Shaping a minibinder against a Micavibrio DNA methyltransferase

Our target is a site-specific DNA methyltransferase from Micavibrio sp., or possibly one domain of it. The site centres on a helix bearing tryptophan, glycine and glutamine, with several glutamates and a loop from early in the chain nearby.

Here is the target: MTYPAIIELPFSRENAVSPHDSDEDKYPESFPRFFIEHFTKEKDKVFDPFMGHGTTAFVAEELGRIPYGIEADPERHEWAAGQCENWQNMRCGDAGDIADMGFPKMDFCVTSPPFMAVNHAWNPLYCGNKIYAGYDRYLNRMAEIFAAVKPVMKKGAHIIVHVDNIQGKTAYTPLVRDFSILISESFKPAGDTIIQWQNAPEDYPLTHALIFKNS

And here is the starting binder, 94 residues long: MKFPKDENEDEEVKKVVKSLKKNNPVGLRMLRYLGYELAKENGDKLKEASDEEVDKMIDEVYEKAKEELKKPLPENEKEGIKKLLTVTVGKALE

Predicted starting complex, target first:
């Protein structure tokens, strides 16, 4: 089983017609499409613990797979779930509570967690609650969430994580490195595929598909 | 009115879903969302509504979908699309 070092994918996001949607919070549909298509079969269960506006779920349904997911924000959850044939498989709640959500065993996970820069105060994993501010708290919570994902994944299942490094004006956030370390506490590292985006804006960062297996 | 709840029980709905998956997947998702939204906003009313009242509400959602979608909905599939909206409402009312 060989993972490519680099692949080219089109940088395309479909425009939303709803006021609840933002293109900046979505990863390109070609990312989950490539990995779902190559790592799963029709009717396989595809999990996204950070489903956001629903990109993973939409692509899974287009490919005849069965999506499951979690979104903490009620409006975003309704927007994403309401677009799915499998709307009941999308849970509204904190991804850390996954054990209480009644999920079946999953065949595959592909996800893009919300990013946080080292110098950013707002922690997306706590909806900006200042008690949980700071990059170290973000990383610790991210590790807890992936630990909570582990029991719902089938043995041998792949977990693919979409992540970019963040080059800010005053600080560099090595998010690829930090995700690699924290996710390895729960899942076995298996590969790292660099995504070269076709037609992305100039200076758009290279994306990593961090590849793990549940052992 | 008693709502259908399964997209796979009606051949016309299955045909429309298959066509939209291929040709307008964003449109399919928006149709489902609009039906879901109707059910969430009008659940009690819909559970007690006559067939005629439901058909009128579905027509209004269909016309809203035509205004909001980038790609036009095929006119020859209007009846199947309205049935899809009705199924989506039924699923969301559970």

The binder lays its second helix across the target's Trp79, Gly82 and Gln83, while its fourth helix approaches the target's Trp87. Every structure and effect we discuss is computed, and none is measured. Each design is made from, and compared with, the best so far, which I call the template.

Design 1. We begin in helix 2 with Y33R/Y36Q. The binder's Tyr33 lies against the target's Trp79, Gly82 and Gln83, with a backbone hydrogen bond to Gly82, and its Tyr36 covers the target's Glu78, Gly82 and Trp87. If these mutations were made, binding would probably be severely compromised. The variant cannot be placed reliably on the target, so we have no new contacts to inspect. Glycine leaves room for flat rings to lie close to a helix, and flexible polar chains may be poor substitutes. We keep the starting template.

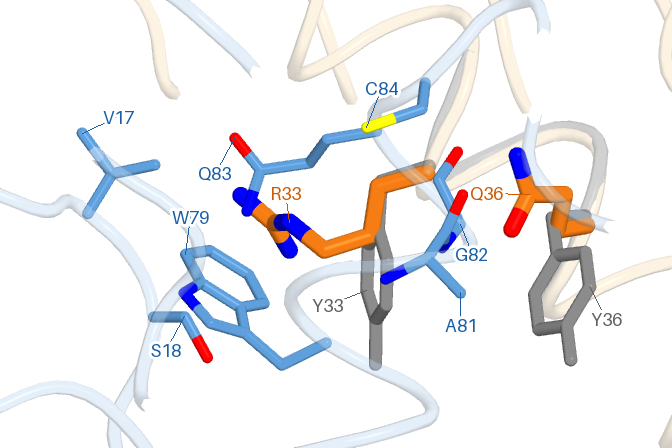
Y33R/Y36Q laid onto the template's pose, with old side chains in gray, new ones in orange, and target residues including Trp79, Gly82 and Gln83 in blue. Only one of the repeated predictions is pictured each time, with dashes for its possible hydrogen bonds; the text follows the consensus of the predictions, so the two can differ.

Design 2. R32I replaces a helix 2 arginine that forms a salt bridge with the target's Glu61 and leans on its Gln83 and Glu85. When we examine predicted binding, the result is a loss relative to the template. Isoleucine touches the target's Gln83, Cys84 and Glu85, but cannot pair with an acid. That probably costs more than the binder recovers through a new salt bridge from its Lys21 to the target's Glu85.

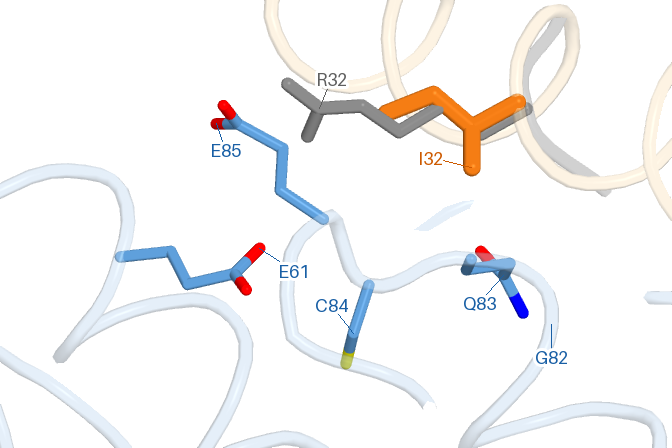
R32I beside the target's Glu61, Gln83, Cys84 and Glu85.

Design 3. Now to helix 4 and A92I, where the binder's alanine only grazes the target's Trp87. Placed in the template, this mutation shifts predicted binding favorably. Isoleucine rests against the tryptophan, and its larger hydrocarbon side chain presumably buries more of the ring. We carry A92I forward.

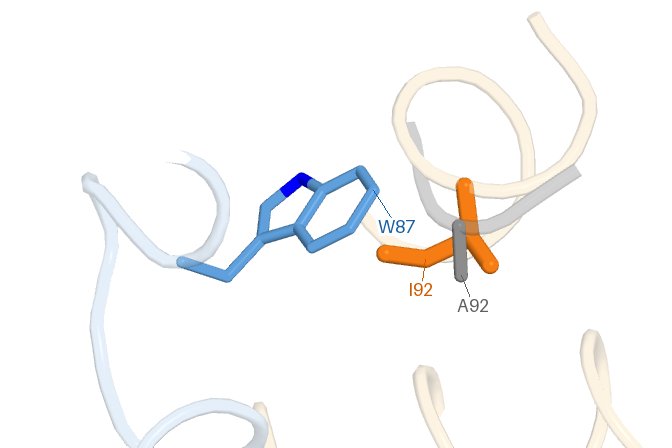
A92I next to the target's Trp87.

Design 4. R29Q/Y33A returns us to helix 2. The binder's Arg29 forms a salt bridge with the target's Glu62, hydrogen-bonds to its Asn15 and contacts its Phe58 and Gln83, while Tyr33 covers the patch around the target's Gly82. Introduced together, these mutations are predicted to impair binding greatly. No dependable bound arrangement emerges. Losing the charge, the ring or both could be responsible, and the template stands.

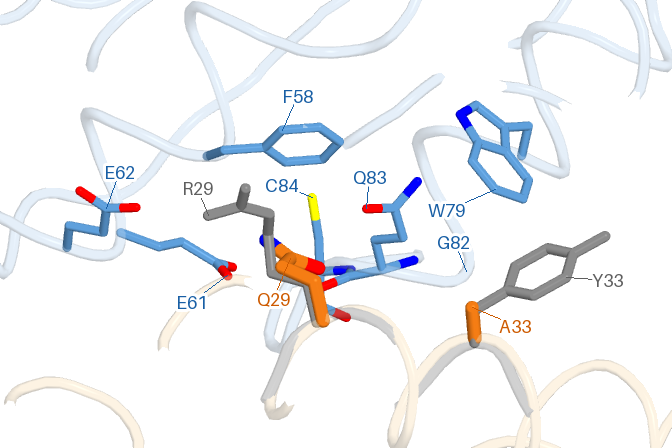
R29Q/Y33A laid onto the template's pose, near the target's Phe58, Glu62, Trp79 and Gln83.

Design 5. The binder is changed by P25H/R29T, both in helix 2. Its Pro25 just brushes the target's Glu62, the salt-bridge partner of binder Arg29. What follows for modelled binding is severe impairment, and again the binder's placement is uncertain. The loss of Arg29 is shared with the previous design, which suggests that it matters, although neither design changes it alone.

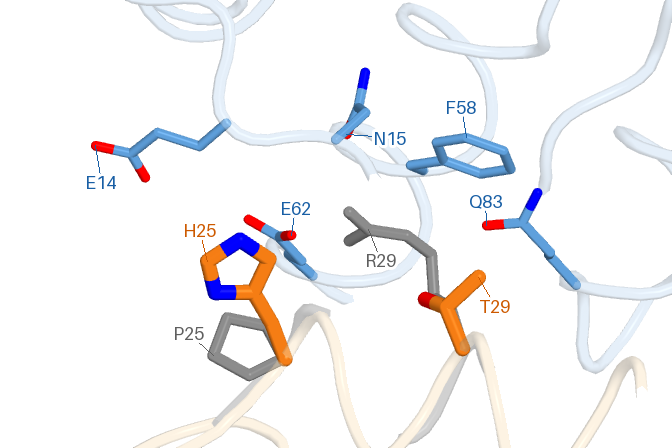
P25H/R29T laid onto the template's pose, near the target's Glu14, Asn15, Phe58 and Glu62.

Design 6. E7K reverses the charge of a binder loop glutamate that touches the target's Glu85, acid against acid. Once it is in the sequence, affinity is expected to be about unchanged. Lys7 finds no lasting partner, and the binder's Lys91 loses its hydrogen bond to the backbone of target Glu85. Either these contacts matter little, or relief from repulsion offsets their loss. The template keeps Glu7.

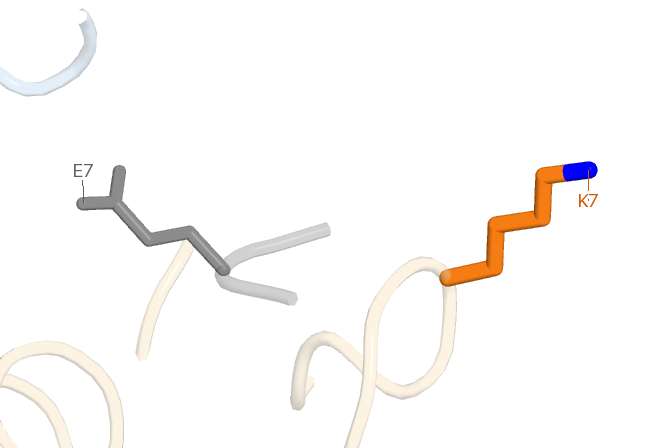
E7K with the old binder laid onto the new pose, and no target residue close enough to draw.

Design 7. E7K/Y36N combines that reversal with a change to the binder tyrosine spanning the target's Glu78, Gly82 and Trp87. If both were made, binding would probably be badly compromised. Position 7 behaves as before, and Asn36 hydrogen-bonds to the backbone of target Gly82 but gives up the ring's broad contact. Since E7K alone is about neutral, Y36N is the likely cause: a hydrogen bond seems a poor exchange for that surface.

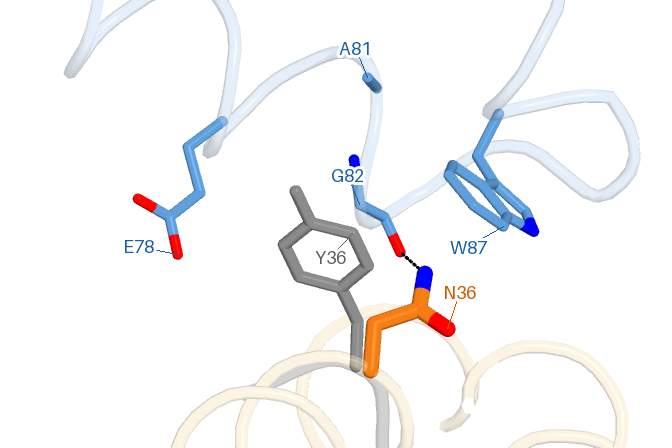
Y36N among the target's Glu78, Ala81, Gly82 and Trp87.

Design 8. R32N/I92Y changes the arginine paired with the target's Glu61 and the isoleucine on its Trp87. We examine computed binding and find a large loss against the template. Asn32 hydrogen-bonds to the backbone of target Gln83, but the salt bridge is gone. Tyr92 still meets the target's Trp87, while the binder's Tyr36 loses touch with it, perhaps through crowding. New salt bridges from binder Lys21 and Lys40 apparently do not compensate, and either mutation could be responsible.

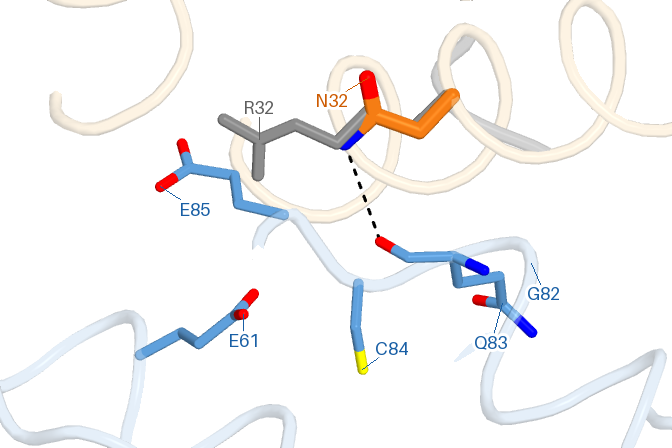
R32N beside the target's Glu61, Gln83 and Glu85.

Design 9. Next is M30F/E37K, in helix 2. The binder's Met30 contacts the target's Ala16 and Trp79, while its Glu37 has no consistent partner. Placed in the template, the pair shifts modelled binding favorably. Phe30 sits against the target's Val17 and Trp79, Lys37 just reaches target Glu78, and the binder's Tyr33 now contacts that glutamate too. Aromatic packing may help, as may removing an acid near an acid, but we cannot divide the credit. Both mutations join the template.

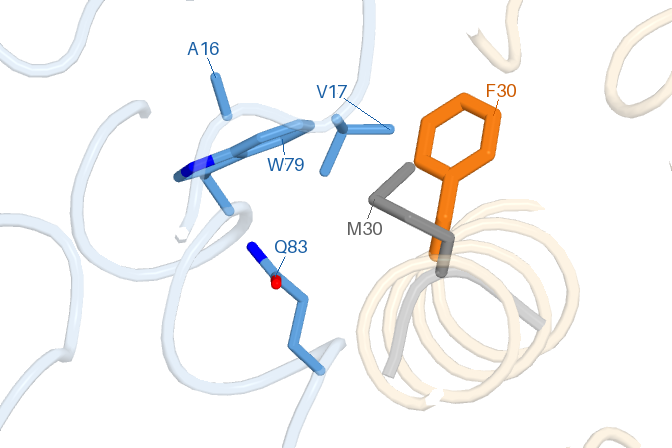
M30F with the target's Ala16, Val17, Trp79 and Gln83.

Design 10. V26L/I92W enlarges a helix 2 valine that skims the target's Glu14, Ala16 and Val17, and the isoleucine on target Trp87. Introduced into this binder, they sharply impair predicted binding. Yet Leu26 settles against the target's Glu14 and Ala16, and Trp92 against its Gly82 and Trp87. Notice that the binder's Tyr36 again parts from that tryptophan, as in design 8. A bulky ring at 92 may displace it, though Leu26 could also contribute to the loss.

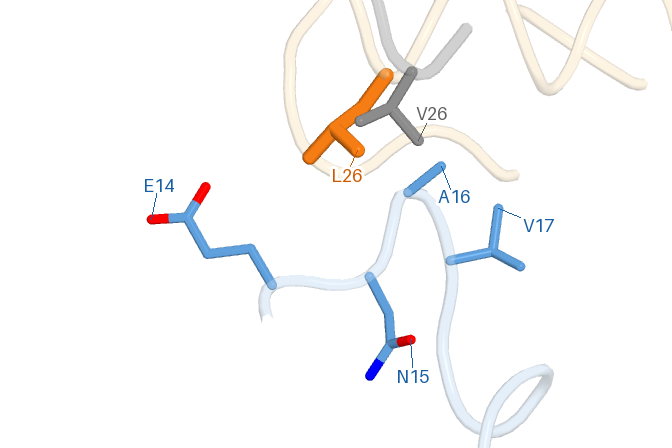
V26L beside the target's Glu14, Asn15, Ala16 and Val17.

Design 11. The binder is changed by Y36L/L69F, at the tyrosine over the target's Glu78, Gly82 and Trp87, and at a loop leucine in faint contact with target Val17. What follows in the prediction is a large impairment. Phe69 remains marginal. Leu36 keeps the target's Glu78 and Gly82 but misses Trp87, and binder Tyr33 loses target Gln83. This suggests that hydrophobicity alone is not enough at 36, though the mutation is not isolated.

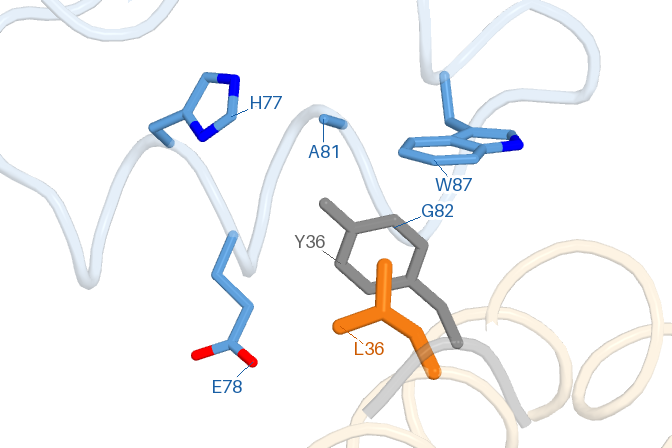
Y36L among the target's Glu78, Gly82 and Trp87.

Design 12. F30K replaces the binder's ring against the target's Val17 and Trp79. Once it is in the sequence, affinity is expected to be far lower. Lys30 holds no stable contact, and binder Tyr33 slips off the target's Glu78. With a single mutation the inference is cleaner: this patch seems to want a nonpolar partner, which both methionine and phenylalanine supply.

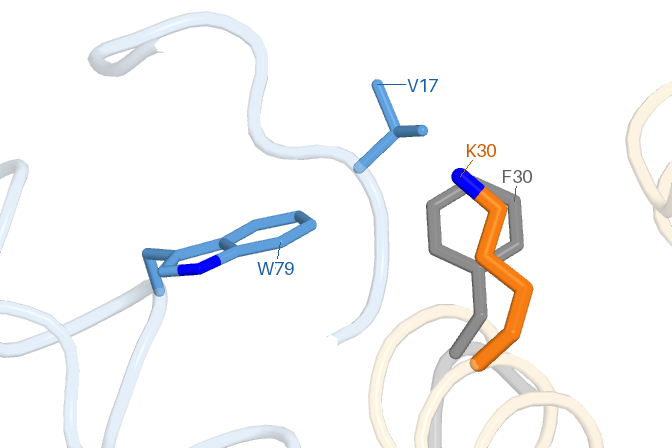
F30K near the target's Val17 and Trp79.

Design 13. E68T/I92T alters a helix 3 glutamate that scarcely reaches the target's Val17, and the isoleucine on its Trp87. If these were made, binding would probably be compromised. Thr68 now rests on target Val17 and Thr92 still meets target Trp87, so the contacts alone do not explain the loss. Threonine, smaller and more polar than isoleucine, may cover the tryptophan less well. The template is unchanged.

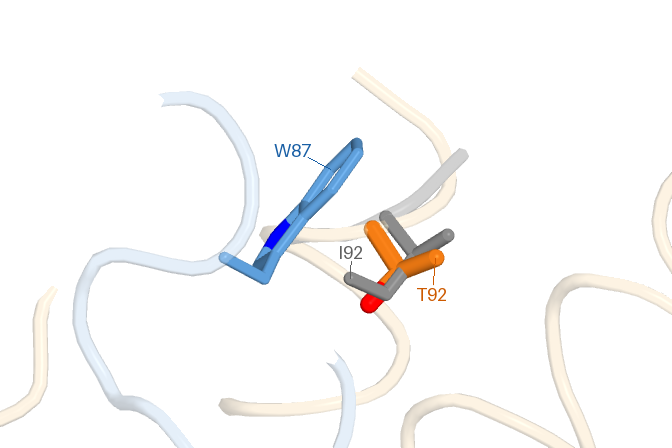
I92T next to the target's Trp87.

Design 14. K37V/T88V changes the helix 2 lysine at the edge of target Glu78, and a helix 4 threonine with no persistent target contact. We examine predicted binding, and the result is a gain over the template. Val37 fits against the target's Glu78, so a positive charge appears unnecessary here. Val88 still has no lasting target contact, and any contribution is probably indirect. We cannot separate the two, and both go forward.

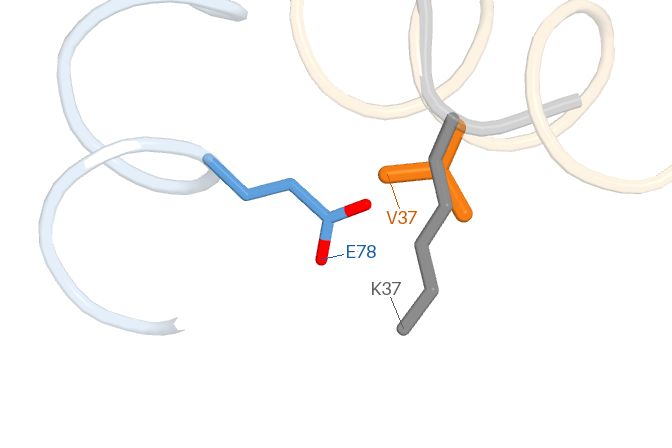
K37V beside the target's Glu78.

Design 15. R32S/Y36W replaces the binder's arginine, which now touches the target's Gln83 and pairs with its Glu85, and the tyrosine over target Glu78, Gly82 and Trp87. Placed in the template, they cause a large unfavorable shift in computed binding. Trp36 retains the tyrosine's partners, while Ser32 hydrogen-bonds to the backbone of target Gly82. The missing salt bridge is a plausible cause, but the larger ring may also fit poorly.

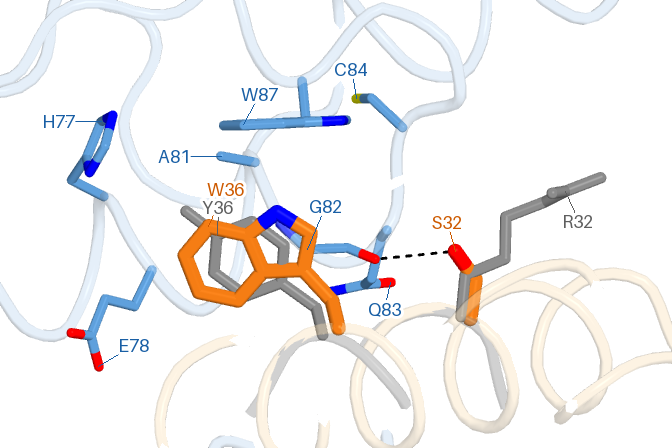
R32S/Y36W with the target's Glu78, Gly82, Gln83 and Trp87.

Our best overall is design 14, which differs from the start by M30F/E37V/T88V/A92I. It is predicted to bind far better than the starting binder, and its interface is modelled with confidence.

Here is its sequence: MKFPKDENEDEEVKKVVKSLKKNNPVGLRFLRYLGYVLAKENGDKLKEASDEEVDKMIDEVYEKAKEELKKPLPENEKEGIKKLLTVVVGKILE

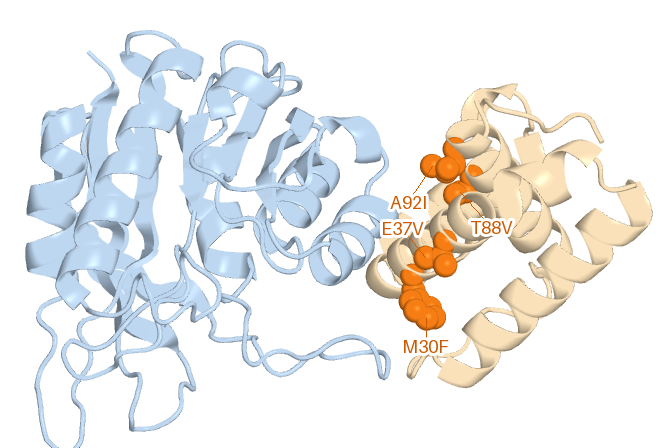
The whole final complex, with the target in pale blue, the binder in pale orange, and side chains that differ from the start as orange spheres.

So what does this target want? The predictions favor an interface carried by binder helix 2, with tyrosines at 33 and 36 covering the target's Gly82 and reaching its Trp79 and Trp87. They favor arginines at binder positions 29 and 32, facing the target's Glu62 and its Glu61 or Glu85. The evidence for positions 29 and 33 comes only from paired mutations.

Around that core, they favor nonpolar binder side chains: phenylalanine at 30 against target Trp79, isoleucine at 92 against target Trp87, and valine at 37 against target Glu78, tried only together with valine at 88. They argue against lysine at 30, against trading the arginines or tyrosines for small polar residues, and, less certainly, against threonine or a large ring at 92.